Minibinder design against bacterial cyclic pyranopterin monophosphate synthase

The binder covers the exposed side of a helix, along with nearby loop and strand residues, on bacterial cyclic pyranopterin monophosphate synthase, an enzyme of molybdenum cofactor biosynthesis. All structures and binding outcomes here are computed predictions rather than measurements.

Target sequence: MTGSRASAGEQAAAGTRDTGEQLTHLRPEGGVRMVDIGDKSVTLRKAVARGEIKMSPQTLALICQGKVAKGDVLTTAQIAGIMAAKRTQELIPLCHQINLTGVDVELRPNPERSVVEVEAIAKLEGKTGAEMEALVAVAVSCLTVYDMCKAVDRGMEIGRIRLVEKSGGKSGAFIREEER

Starting binder, 67 residues: QSEILKSVLLEMAQASDGEDSESLFKRFERKSKGVSKKTKESMLKLLKQWGLISEEQYEDFIRRVNQ

Structure prediction before any mutation:
Amino acid sequence: MTGSRASAGEQAAAGTRDTGEQLTHLRPEGGVRMVDIGDKSVTLRKAVARGEIKMSPQTLALICQGKVAKGDVLTTAQIAGIMAAKRTQELIPLCHQINLTGVDVELRPNPERSVVEVEAIAKLEGKTGAEMEALVAVAVSCLTVYDMCKAVDRGMEIGRIRLVEKSGGKSGAFIREEER
Amino acid sequence: QSEILKSVLLEMAQASDGEDSESLFKRFERKSKGVSKKTKESMLKLLKQWGLISEEQYEDFIRRVNQ
Repeated sequence: MTGSRASAGEQAAAGTRDTGEQLTHLRPEGGVRMVDIGDKSVTLRKAVARGEIKMSPQTLALICQGKVAKGDVLTTAQIAGIMAAKRTQELIPLCHQINLTGVDVELRPNPERSVVEVEAIAKLEGKTGAEMEALVAVAVSCLTVYDMCKAVDRGMEIGRIRLVEKSGGKSGAFIREEER
Repeated sequence: QSEILKSVLLEMAQASDGEDSESLFKRFERKSKGVSKKTKESMLKLLKQWGLISEEQYEDFIRRVNQ
């Protein structure tokens, strides 16, 4: 089954299948398919994502000293990530519109690894999880750091963007083992 | 002064989707407590510029700060 326009509930016997059927993203073949969530219950849901941007020690020092010409890097990137989480459906074509009840982004310099670490937490009451919102927040925070610092460090590398935790919903919790 | 601006920006960015204008204004007033009317107006212009409040909310909040 394929098609960008999802039809709700076409799957038979909804709710009795195991997870294998959710790879049903494909008929007459090809294309993409939005997951049908019409039958899911509204629950409290949380997702945590992390990532980082690696840079030279000199660039990191400029960020921490507040000496980047474009302004306060960490605050600007924090706000950019929060705003992006709220607009994730505009960026990821098959994401459902959701009303986030909470979004937070924290950026933390790590001199030992010469990175800025980024963590995003997204919360909602709804029928789908907030994983993409948290991931997008991290990604856009990192891109904002890059944009503000690229005049002094074009070699920065964004990486390790990953889901760390999710909870809520019927599928249970996820916690990435190495993040404990 | 820059600490208060950071606090206002973050508070407004963290508002829930669909939060009404009265609730948003209360957030702004709480975090901008103690700053001059002129400074509040500058903050509201920046909030609009960054898309954290709408043009209609900006116009409303400007009127309320000036009354």

Each round makes replacements in the current lead, the best design so far, and is judged against it.

Round 1 combines L9F and D17E. Binder Leu9, in the first helix, rests on target Ile79, while binder Asp17, in the following loop, touches target Asn99 and hydrogen-bonds to the Leu100 backbone. The pair leaves the predicted hold on the target looser and is dropped. The variant cannot be placed reliably. Either larger side chain might disturb the fit, but their effects cannot be separated.

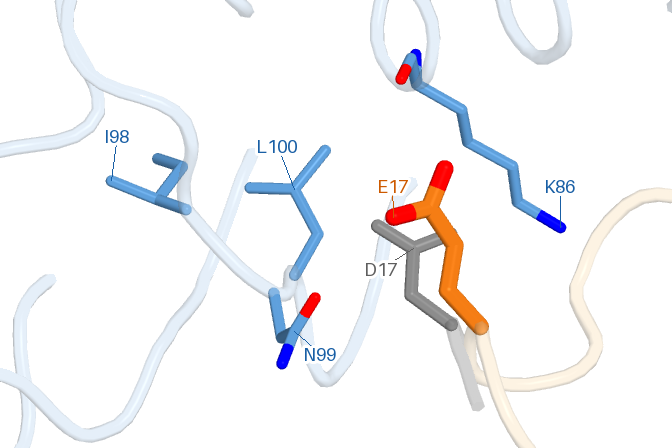
D17E near target Lys86, Ile98, Asn99 and Leu100, with the old side chain gray, the new one orange and target residues blue. Throughout, dashed lines are the polar contacts of just the one model drawn; the text goes by what most predictions agree on, which may be fewer bonds.

Round 2 makes L10E and A13L in the first helix. Leu10 lies against target Gln78, and Ala13 touches target Ile82 and hydrogen-bonds through its backbone to Lys86. Predicted affinity falls, so the starting design stays. No dependable binding pose emerges. Added charge at position 10 or crowding at position 13 could be responsible.

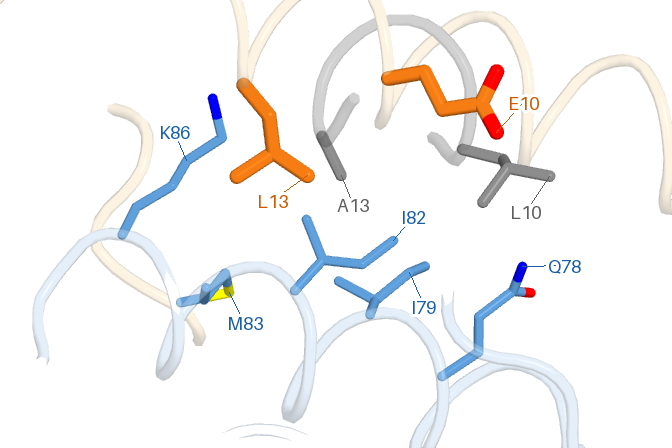
L10E and A13L with target Gln78, Ile79, Ile82, Met83 and Lys86.

Round 3 tries M12L at a first-helix residue that only grazes target Lys86. The variant shows unchanged binding in the prediction and is not kept. Leucine grazes the same lysine, which suggests a peripheral position.

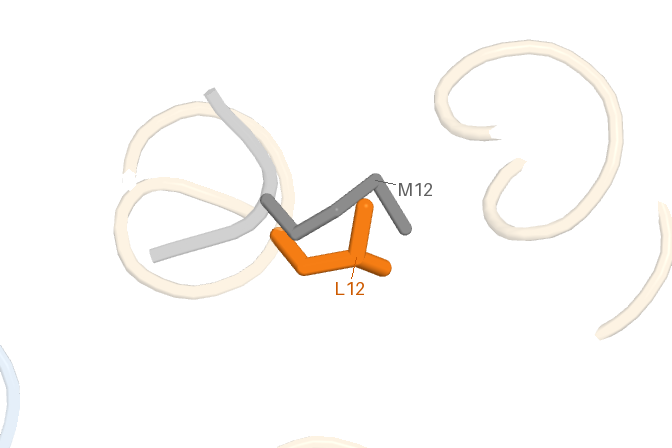
M12L, with no target residue close enough to draw.

Round 4 makes W50Y in the third helix, where Trp50 leans on target Ile79. In the modelled complex, the variant binds more favorably, and it becomes the current lead. Tyr50 keeps the Ile79 contact and hydrogen-bonds to target Thr76, while binder Gln14 loses its hydrogen bond to target Asp104. The smaller aromatic ring may fit this spot better, so the new hydrogen bond need not be the cause.

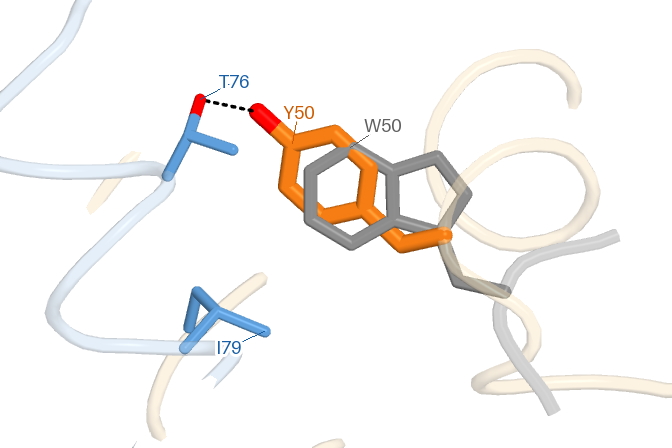
W50Y with target Thr76 and Ile79.

Round 5 tries Q1M at the binder's amino terminus, where Gln1 has no lasting contact with the target. The variant is expected to bind far more tightly and is carried forward. Met1 settles against target Asp72 and Thr75. Its flexible, nonpolar side chain probably anchors this end of the binder by covering surface that glutamine leaves open.

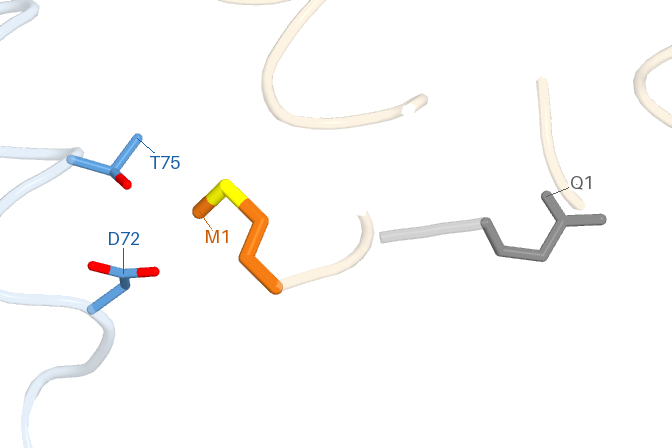
Q1M with target Asp72 and Thr75, the old binder laid onto the new pose.

Round 6 makes Y50I. In the current lead, Tyr50 sits against target Thr76 and Ile79 and hydrogen-bonds to the threonine. Computed affinity decreases sharply, and tyrosine stays. Ile50 merely brushes target Met83, and binder Leu52 loses contact with Ile79. A short, branched side chain apparently cannot reach the surface that the ring covers.

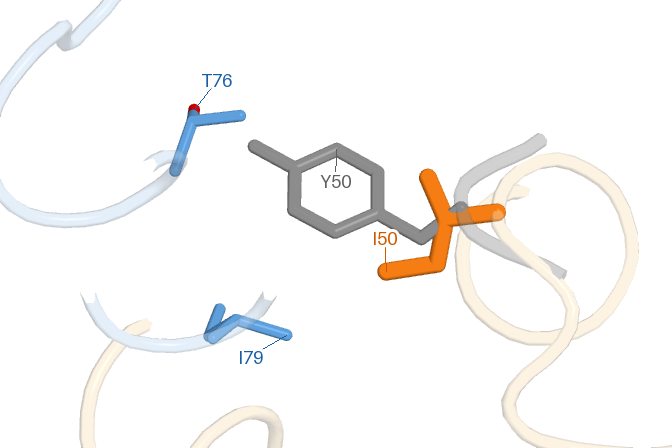
Y50I with target Thr76 and Ile79.

Round 7 pairs M1N with Y50S, replacing the methionine on target Asp72 and Thr75 and the tyrosine on target Thr76 and Ile79. The pair leaves the modelled hold far looser and is discarded. The binder's placement becomes uncertain. Both new residues are small and polar, so lost nonpolar contact is a likely cause, though the share of each is unknown.

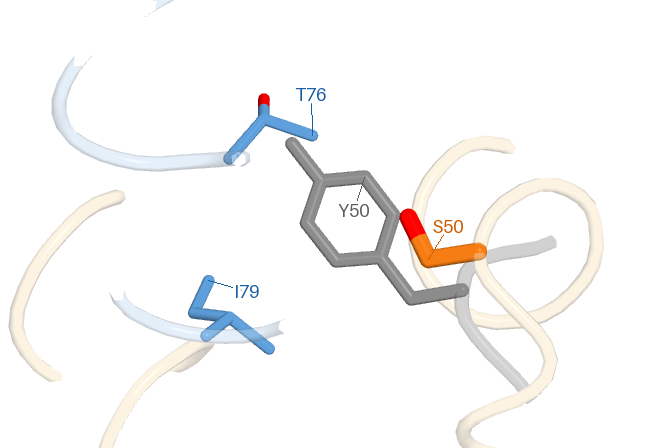
Y50S with target Thr76 and Ile79.

Round 8 tries Y50L, again replacing the ring on target Thr76 and Ile79. Predicted affinity falls steeply, and the current lead stands. Leu50 only skims target Met83 and Arg87, and binder Leu52 again comes off Ile79. Binder Gln14 trades its hydrogen bond to the target Val103 backbone for one to Asp104 and gains contact with Ile82. Hydrophobic character alone seems insufficient at position 50.

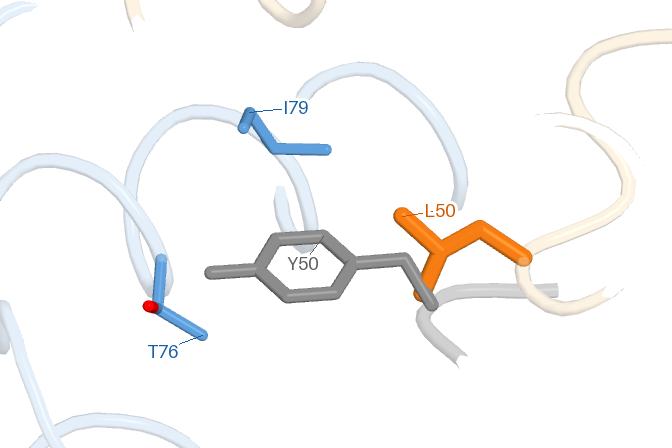
Y50L with target Thr76 and Ile79.

Round 9 makes L10V, shortening the side chain that meets target Gln78. The variant shows about the same computed binding and is not adopted. Val10 touches target Gln78 and Ile82 only lightly, but binder Gln14 gains contact with Ile82, and binder Asp17 forms salt bridges with target Lys86 and Arg87. These gains may offset the lighter contact.

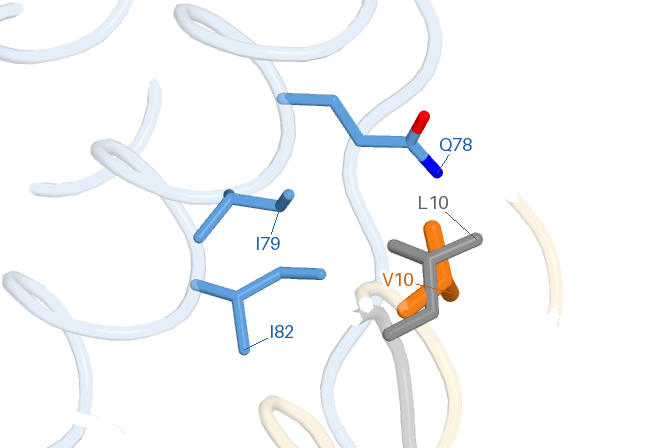
L10V with target Gln78, Ile79 and Ile82.

Round 10 tries A13F. In the current lead, Ala13 makes glancing contact with target Ile79, Ile82 and Lys86. In the modelled complex, the variant binds far less favorably, so alanine stays. No reliable pose is found. Position 13 probably faces the target helix too closely to take a large side chain, which would also fit the result of the pair containing A13L.

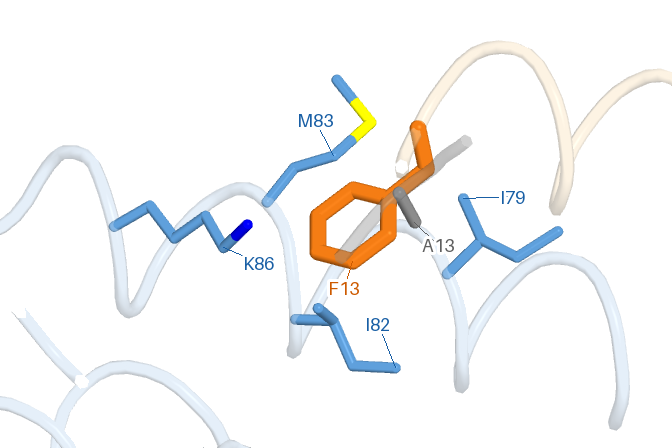
A13F with target Ile79, Ile82, Met83 and Lys86.

Round 11 makes S16Y in the loop after the first helix, where Ser16 just reaches target Lys86. The variant is expected to bind about as well as the current lead and is set aside. Tyr16 finds no stable partner on the target, so its ring presumably adds nothing to the interface.

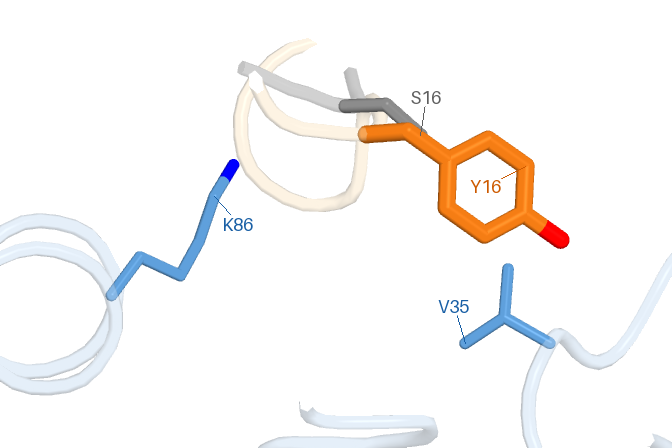
S16Y with target Val35 and Lys86.

Round 12 combines L10I and L46S. Leu10 contacts target Gln78, while Leu46, in the third helix, has no consistent target contact. Predicted affinity increases, and both replacements enter the current lead. Ile10 still meets Gln78, and Ser46 stays off the interface. Binder Gln14 gains contact with target Ile82 and a hydrogen bond to Asp104, and binder Asp17 comes to rest against target Lys86. The binder may be seated a little differently, but neither replacement can be credited alone.

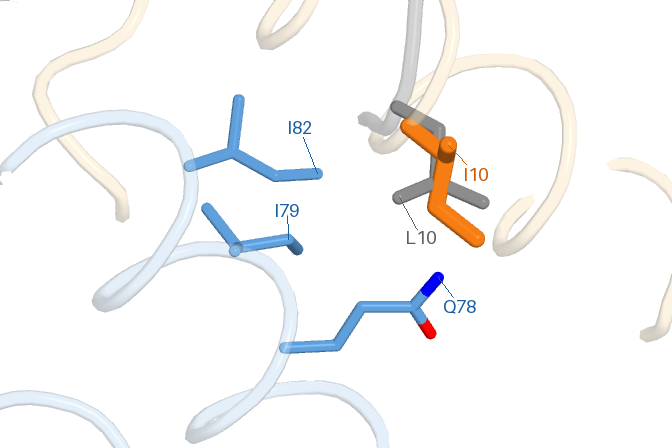
L10I with target Gln78, Ile79 and Ile82.

Round 13 tries K37P at a third-helix residue that does not engage the target. It leaves the predicted hold about as it was and is not kept. Pro37 has no lasting target contact either. Proline often disrupts helices, but this site appears to tolerate it.

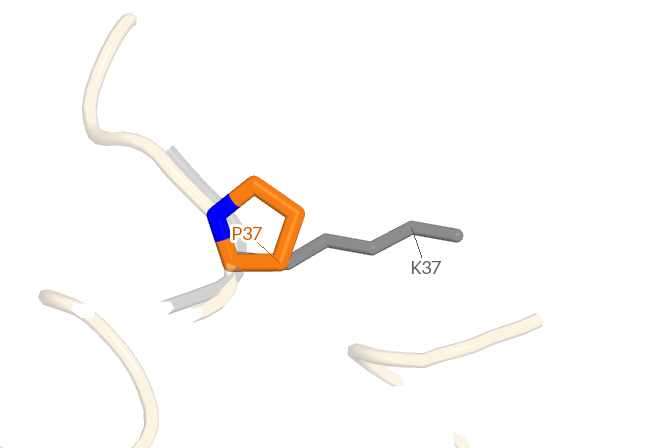
K37P, with no target residue close enough to draw.

Round 14 pairs Q14N with Y50F. Gln14, at the end of the first helix, touches target Ile82 and hydrogen-bonds to Asp104 and the Val103 backbone. Tyr50 covers target Thr76 and Ile79, with a hydrogen bond to the former. Computed affinity falls, and the pair is dropped. Asn14 keeps the Val103 bond and gains one from its backbone to target Lys86, but loses Ile82 and Asp104. Phe50 keeps the ring contacts without the hydrogen bond. Binder Asp17 loses its contact and salt bridge with Lys86, and target Ile79 now meets binder Ile10 in place of Leu52. The shorter amide or the missing hydroxyl could be the cause, and this round alone cannot say which.

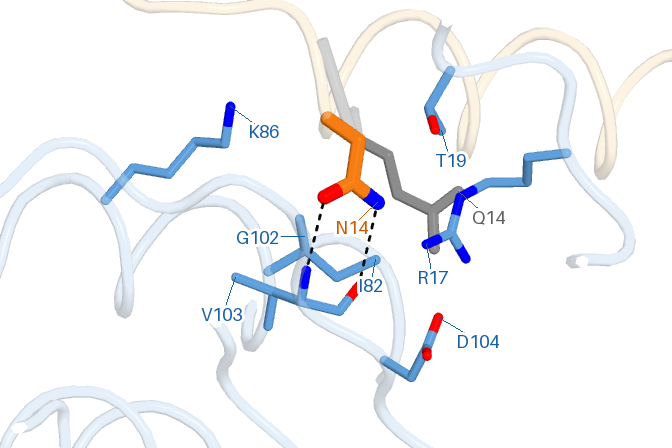
Q14N with target residues including Ile82, Lys86, Val103 and Asp104.

Round 15 combines M12L in the first helix with Q57E in the fourth. Neither old residue contacts the target consistently in the current lead. The variant shows essentially unchanged predicted binding and is not adopted. Leu12 brushes target Lys86 and Glu57 stays clear, so both probably lie outside the working interface.

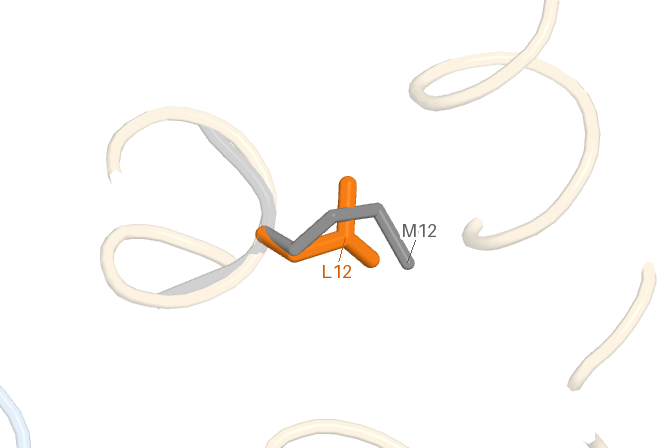
M12L, with no target residue near enough to show.

Round 16 makes Y50F alone, removing the hydroxyl that bonds to target Thr76. In the modelled complex, the variant binds about as favorably as the current lead, which keeps tyrosine. Phe50 still covers target Thr76 and Ile79. The ring therefore seems to matter more than the hydrogen bond, and the loss in round 14 points to Q14N, alone or in combination.

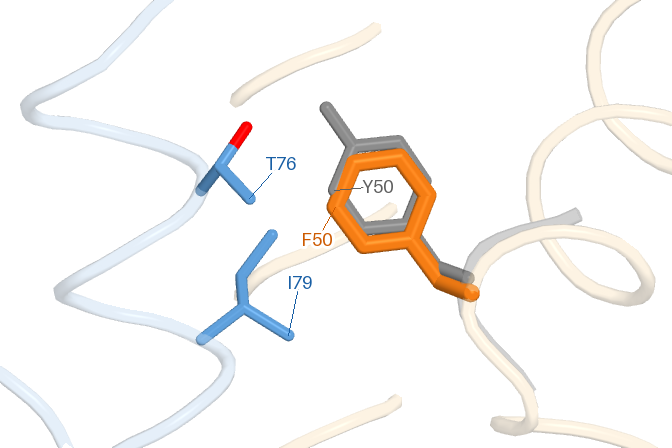
Y50F with target Thr76 and Ile79.

Round 17 tries Y50E, putting an acidic side chain in place of the ring on target Thr76 and Ile79. Predicted affinity decreases greatly, and the replacement is rejected. Glu50 makes only faint contact with target Met83, and binder Asp17 loses its salt bridge to target Lys86. Glutamate lacks a flat nonpolar face, and its charge probably suits this patch poorly.

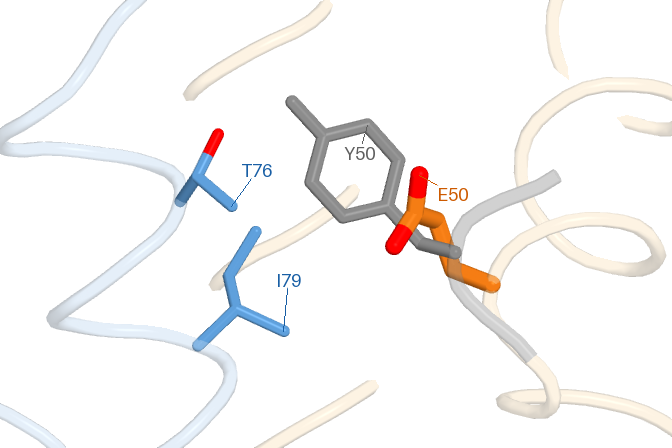
Y50E with target Thr76 and Ile79.

The best design overall comes from round 12 and carries Q1M, L10I, L46S and W50Y. It is predicted to bind far better than the starting design, and its interface is modelled with confidence.

Final sequence: MSEILKSVLIEMAQASDGEDSESLFKRFERKSKGVSKKTKESMLKSLKQYGLISEEQYEDFIRRVNQ

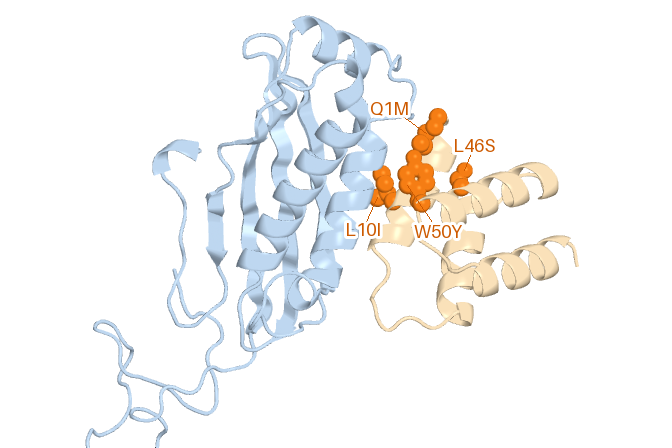
The final complex, with the target pale blue, the binder pale orange and side chains that differ from the start as orange spheres.

The predictions favor a binder that lays nonpolar side chains along the target helix: Met1 on target Asp72 and Thr75, Leu9 on Ile79, an aliphatic residue such as Ile10 on Gln78, and Leu52 on Ile79 and Met83. At binder position 50 they favor a six-membered aromatic ring, tyrosine or phenylalanine, over target Thr76 and Ile79, and at position 13 a small alanine against Ile82. Polar contacts flank this strip. Binder Lys6 and Asp17 form salt bridges with target Asp72 and Lys86 respectively, and the backbone of binder Ala13 and Ala15 also bonds to Lys86. Glutamine at position 14 appears to have the length to reach target Ile82, Val103 and Asp104 together. The predictions argue against aliphatic or acidic residues at position 50, bulk at position 13 and, less directly, a shorter side chain at position 14.